Side-chain swaps in a minibinder against ribonuclease P protein component 1

The target was ribonuclease P protein component 1 from Thermoplasma volcanium.

Target sequence: MIYISEFIGRHVEVIQSSNRYDVGISGQVSFETKNTFEITKGTGKVIVPKEGRIFTFDGKFKVDGSLINYRPEDRLREYRKILKKLGGN

Starting minibinder: SIEEILIARLLELGLVYARWYKEGKIKSAKNLLDRLERHINAMIYLAKKDKDLKKYAKKFKKLKKLIKKAKKVAKKGKDASDEIEKLKDYASQ

Structure prediction before any mutation:
């Protein structure tokens, strides 16, 4: 299940965003906070909010950033809550 | 299983450590070891509270010891990749 996986080191792309300027931002996830990813490409890096964005990871896993507003370790601690949100309505 | 997912996630961090160290991103690689420790602490927390994970508590505590050894190596300014391989080997048992 990608939603509770480790994102650091994966290739990421923003494919939808409430902020149009974020669409197409891509690179490697270099850091994660509760509310953001740090995405690095070449010598540049950019901090992108999770909320309101749809990401792909490794060119195949689609993730709704609004469902993962957790610190990385809290995504682990709260994994049953996350799985419930994905399976629930 | 959820244990297998948590282990795979831990091992993915270990692989990123080795890659970033080889790329010369030493500070970033050292920070991943702190991330690894936070990760295993969360797994140990779950082993105390989650019925599906309770039986892995001993395994997770051993993994934490291996992660702490890796952090000690990194604090001496050395590459902890051998320690990460030991972590990988034990985690796969």
């Amino acid at each position: 299940m990608i939603y509770i996986s480790e994102f650091i080191g994966r290739h990421v792309e923003v494919i939808q965003s409430s902020n149009r300027y974020d669409v197409g931002i891509s690179g490697q996830v270099s850091f994660e906070t509760k509310n953001t990813f740090e995405i690095t490409k070449g010598t540049g890096k950019v901090i992108v909010p999770k909320e309101g964005r749809i990401f792909t990871f490794d060119g195949k896993f689609k993730v709704d950033g609004s469902l993962i507003n957790y610190r990385p370790e809290d995504r682990l601690r709260e994994y049953r809550k996350i799985l419930k949100k994905l399976g629930g309505n | 299983s959820i244990e297998e997912i948590l282990i795979a996630r831990l091992l993915e961090l270990g692989l990123v450590y080795a890659r970033w160290y080889k790329e010369g991103k030493i500070k970033s690689a050292k920070n991943l070891l702190d991330r690894l420790e936070r990760h295993i602490n969360a797994m140990i927390y779950l082993a105390k509270k989650d019925k599906d994970l309770k039986k892995y508590a001993k395994k997770f505590k051993k993994l934490k010891k291996l992660i702490k050894k890796a952090k000690k190596v990194a604090k001496k300014g050395k590459d902890a990749s051998d320690e990460i391989e030991k972590l990988k080997d034990y985690a796969s048992q």

Every structure here, and every rise, fall or lack of change in binding, was computed rather than measured.

The first design swapped binder Trp20 to Phe in helix 1 and His39 to Val in helix 2. The short version: likely no change in binding. Phe lost the indole's packing on target Ile8 and its hydrogen bond to target Gln28, while Val still touched target Leu76. New contacts, including a salt bridge from binder Arg38 to target Glu73, may have compensated. The starting sequence remained the baseline.

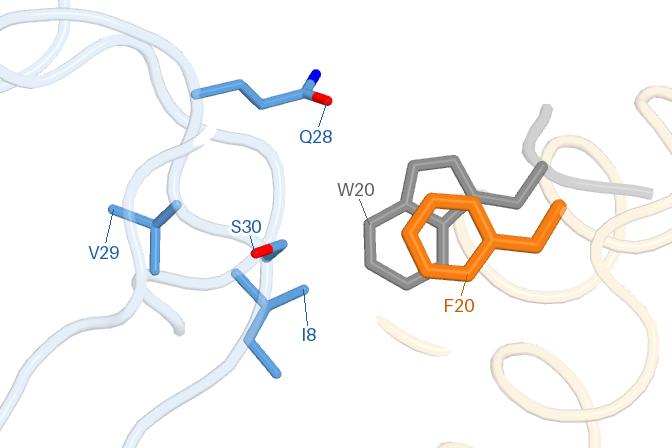
Binder Trp20 to Phe near target Ile8, Gln28 and Ser30, with the old side chain gray, the new one orange and target residues blue. These views use one predicted model apiece and draw its polar contacts as dashes; the text goes by what most predictions agree on, which may be fewer bonds.

Swapping binder Arg19 to Thr in helix 1 had a neutral predicted effect, and was not kept. The short Thr lost Arg's hydrogen bond to the backbone of target Gly9, but binder Glu12 gained one to the backbone of target Glu6, perhaps evening things out.

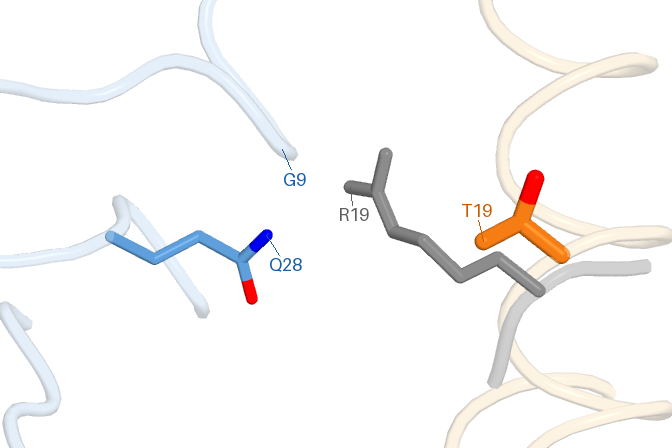
Binder Arg19 to Thr, with target Gly9 and Gln28.

Binder Leu46 to Val, in helix 2, was expected to leave the complex about as strong as before. Leu had rested against target Arg77 and Tyr79, whereas the smaller Val reached only Tyr79, suggesting some tolerance for lost bulk. Leu stayed.

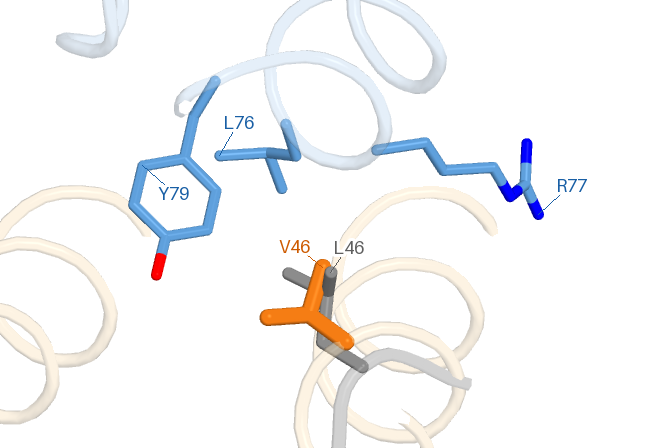
Binder Leu46 to Val, with target Leu76, Arg77 and Tyr79.

For binder Arg9 to Tyr in helix 1, paired with Leu46 to Trp, the computed verdict was unchanged binding. Where Arg had touched target Ser5, Tyr spread across target Ile4, Ser5, Glu6 and Leu76 and added hydrogen bonds. Trp also reached Leu76. However, binder His39 and Ala42 lost their packing, so the larger rings may only have redistributed contact. Neither was kept.

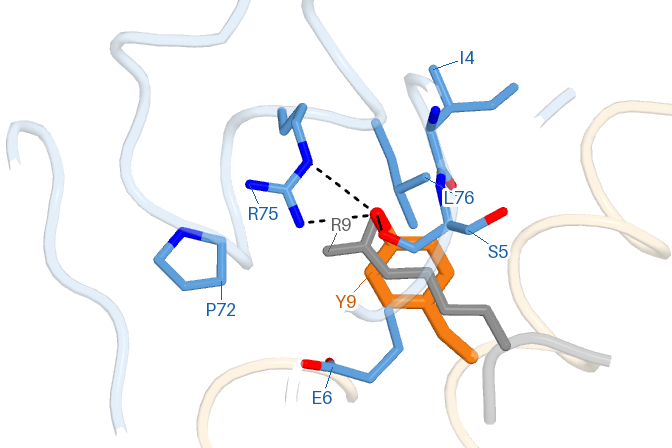
Binder Arg9 to Tyr, with target Ile4, Ser5, Glu6, Arg75 and Leu76.

With binder Val16 to Ser in helix 1 and Ala42 to Asp in helix 2, predicted binding trailed the baseline. Val had covered target Gly9, and Ala had nestled against target Leu76 and Arg77. The new complex could not be modelled reliably. Burying polar groups was plausibly costly, but neither swap could be singled out, and both were dropped.

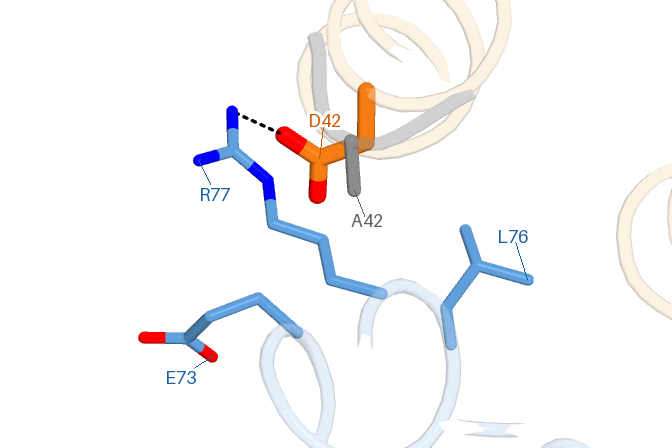
Binder Ala42 to Asp, with target Glu73, Leu76 and Arg77.

Following binder Tyr45 to Thr in helix 2, modelled binding was about the same. The ring had lain against target Arg77, which Thr only grazed, so that packing seemed dispensable. The baseline stood.

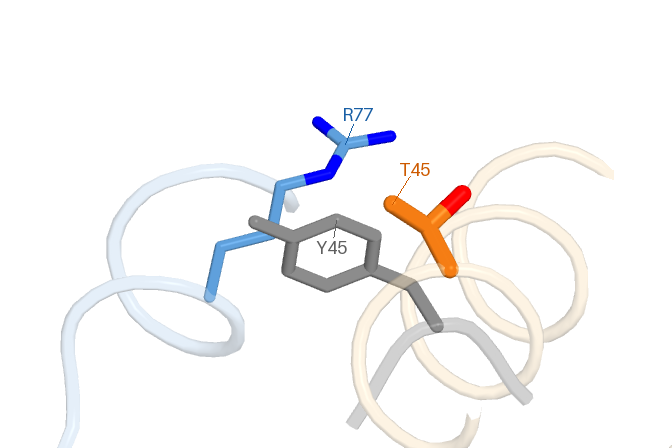
Binder Tyr45 to Thr, with target Arg77.

The next design swapped binder Arg35 to Lys and Arg38 to Tyr, both in helix 2. In short, binding was predicted to worsen. Arg35 had packed against target Glu6, Ile8 and Pro72 and formed a salt bridge with Glu6, while Arg38 had only brushed target Glu73. The variant's placement was too uncertain to reveal a cause, and it was set aside.

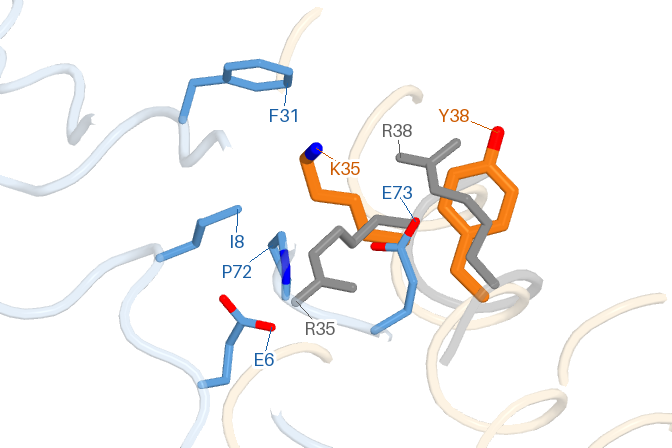
Binder Arg35 to Lys and Arg38 to Tyr, with target Glu6, Ile8, Pro72 and Glu73.

Binder Leu32 to Phe, in helix 2, had an unfavorable computed effect. Leu had touched target Ile8, and no dependable arrangement emerged with Phe. A larger, rigid ring may have fitted poorly despite being hydrophobic too. Leu was retained.

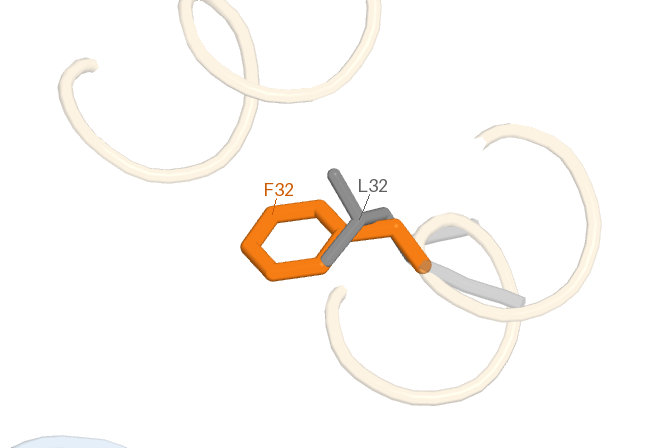
Binder Leu32 to Phe, with the old binder laid onto the new pose and no target residue close enough to draw.

Binder Ala42 to Arg was expected to weaken the complex, and was not adopted. As in the design containing Asp42, the binder could not be placed with confidence. With either charge faring poorly, the spot against target Leu76 and Arg77 probably suited a small, nonpolar side chain.

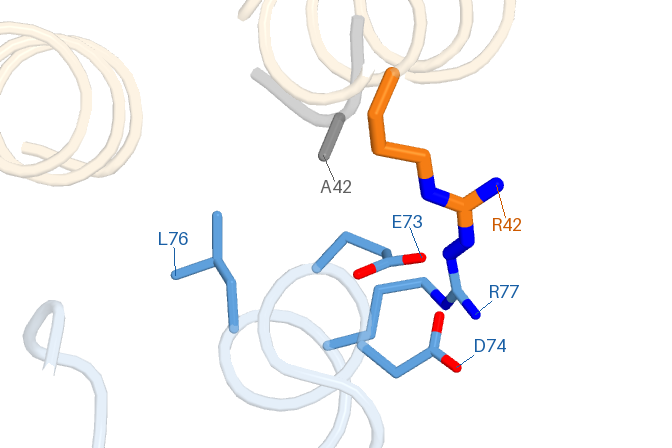
Binder Ala42 to Arg, with target Glu73, Asp74, Leu76 and Arg77.

On binder Arg35 to Gln, the predicted verdict was improved binding. The neutral amide gave up the salt bridge to target Glu6 but stayed against target Pro72. Meanwhile, binder Arg38 paired with target Glu73, and binder Trp20 settled against target Gln28. Each gain had also appeared in neutral designs, so the contacts did not fully explain the result. Gln35 joined the baseline.

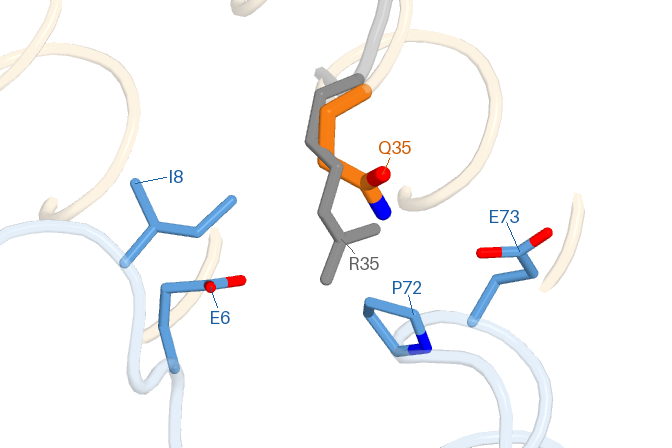
Binder Arg35 to Gln, with target Glu6, Ile8, Pro72 and Glu73.

With binder Leu6 to Ile in helix 1, predicted binding surpassed the baseline. Both isomers touched target Leu76, and no contact change explained the gain, though branching nearer the backbone may have improved the fit. Ile6 was carried forward.

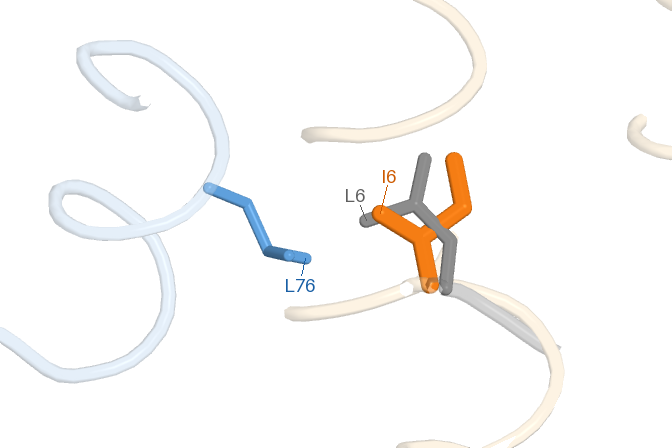
Binder Leu6 to Ile, with target Leu76.

Following Asp50 to Glu in a binder loop, the modelled complex showed impaired binding. Glu preserved the hydrogen bond to target Tyr79 and the salt bridge to target Arg80. Its extra length may have shifted the binder, since distant contacts rearranged and binder Val16 left target Gly9. Asp stayed.

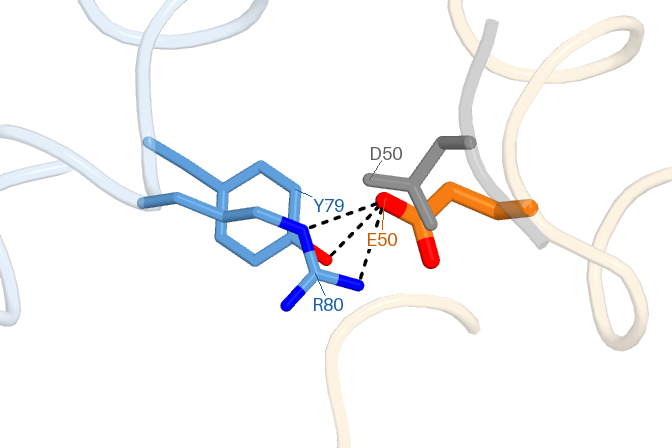
Binder Asp50 to Glu, with target Tyr79 and Arg80.

The short version for binder Leu13 to Tyr in helix 1, with Arg38 to Tyr: much worse predicted binding. Tyr13 kept Leu's packing on target Glu6 and Ile8 and added a hydrogen bond to Glu6. Tyr38 still touched target Glu73 but could not form Arg's salt bridge, and binder Arg9 lost its own bridge to Glu6. Lost charge pairing may have outweighed the gains, although neither swap was tested alone. Both were discarded.

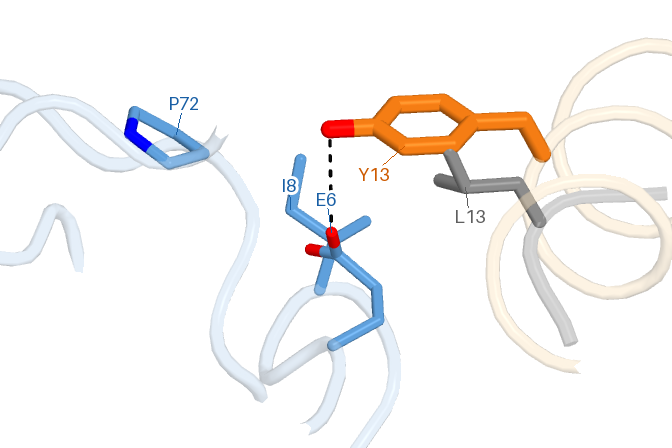
Binder Leu13 to Tyr, with target Glu6, Ile8 and Pro72.

Binder Glu12 to Gln in helix 1, together with Ser28 to Asp in helix 2, had a strongly favorable predicted effect. Gln stayed against target Glu6, now without a like charge, and hydrogen-bonded to the backbone of target Ile8. Ser28 had made no lasting contact, whereas Asp just reached the positively charged target Lys45. Either swap could have improved the charge match, and both entered the baseline.

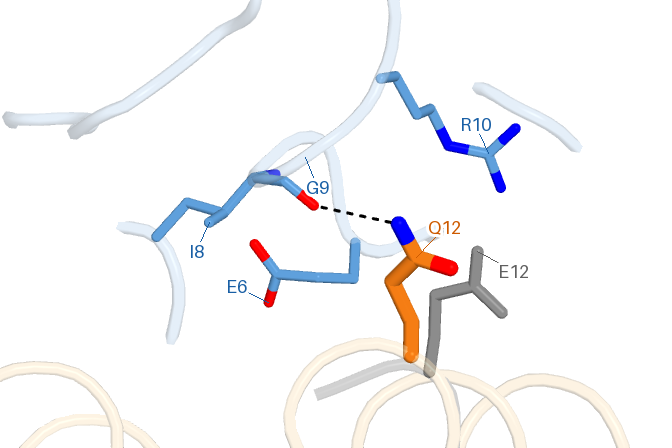
Binder Glu12 to Gln, with target Glu6, Ile8 and Arg10.

Binder Ile6 to Pro, combined with Gln12 to Glu, was expected to strengthen the complex. Pro kept the contact with target Leu76 and added target Tyr79, while binder Ile2 and Ile5 also gained contacts with that tyrosine. Proline often bends a helix and may have repositioned this end. The restored Glu12 traded Gln's contacts for a salt bridge with target Arg10. The pair was kept, with their separate contributions unresolved.

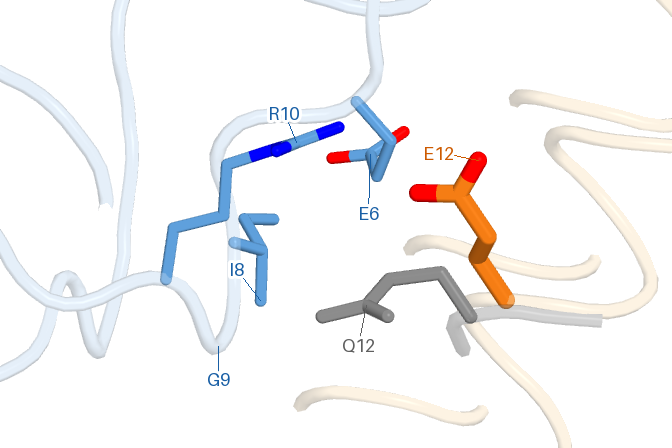
Binder Gln12 to Glu, with target Glu6, Ile8 and Arg10.

For binder Asp50 to Glu, now with Glu85 to Lys in helix 4, the computed verdict was unchanged binding. Either acid at position 50 paired with target Arg80, and neither residue at 85 engaged the target steadily. The earlier penalty for Glu50 did not show, perhaps because of the different baseline or the accompanying swap. Neither was adopted.

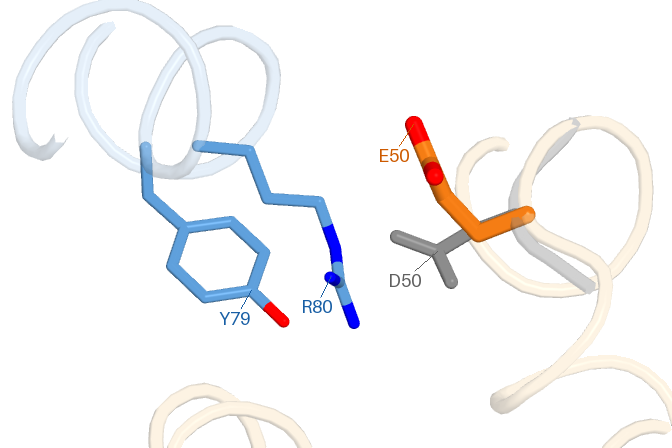
Binder Asp50 to Glu, with target Tyr79 and Arg80.

With Asp52 to Glu in the binder loop, predicted binding resembled the baseline. Both formed a salt bridge with target Arg80, suggesting that side-chain length mattered little here. Asp remained.

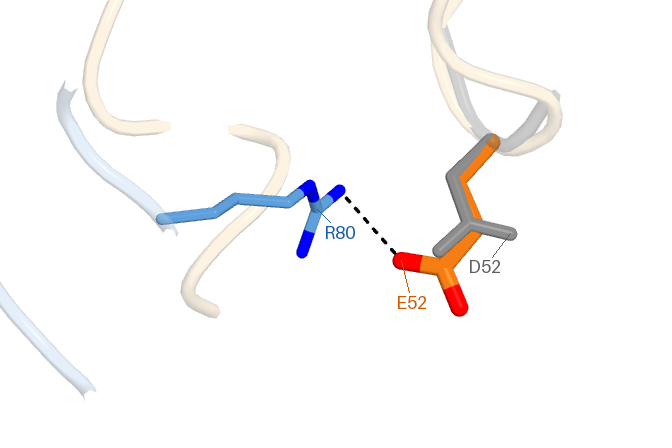
Binder Asp52 to Glu, with target Arg80.

The best design overall carried Leu6 to Pro, Ser28 to Asp and Arg35 to Gln. It was predicted to bind far better than the start, with a confidently modelled interface.

Final sequence: SIEEIPIARLLELGLVYARWYKEGKIKDAKNLLDQLERHINAMIYLAKKDKDLKKYAKKFKKLKKLIKKAKKVAKKGKDASDEIEKLKDYASQ

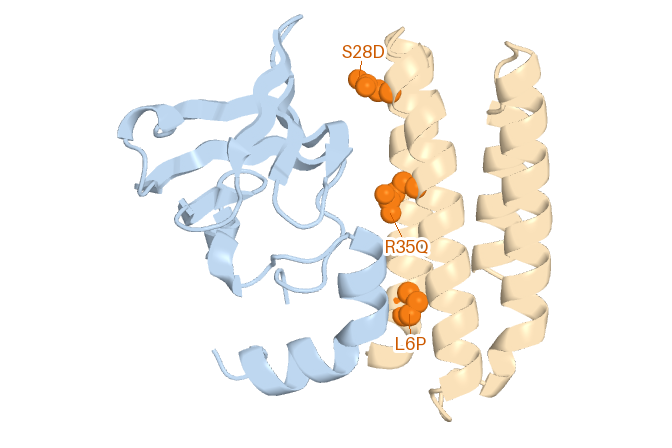
The whole final complex, with the target pale blue, the binder pale orange and side chains that differ from the start as orange spheres.

Against this target, the predictions favored nonpolar packing on two patches. Binder Ile2, Pro6, Ala42 and Leu46 covered the helical surface around target Leu76 and Tyr79, while binder Leu13, Val16 and Trp20 covered target Ile8 and Gly9. At binder position 35, they preferred neutral Gln to Arg; in the final model it touched target Ile8 and Pro72 and hydrogen-bonded to Glu73.

Complementary charges surrounded this packing in the favored design. Binder Glu12 faced target Arg10, binder Asp28 paired with target Lys45, and binder Asp50 and Asp52 met target Arg80. Binder Arg9 and Arg38 paired with target Glu6 and Glu73, respectively. The predictions argued against a charged residue at binder position 42 or Phe at 32, and gave no reason to lengthen Asp50. Ser16, Lys35, Tyr13 and Tyr38 in the binder also called for caution, though each was disfavored only as part of a pair.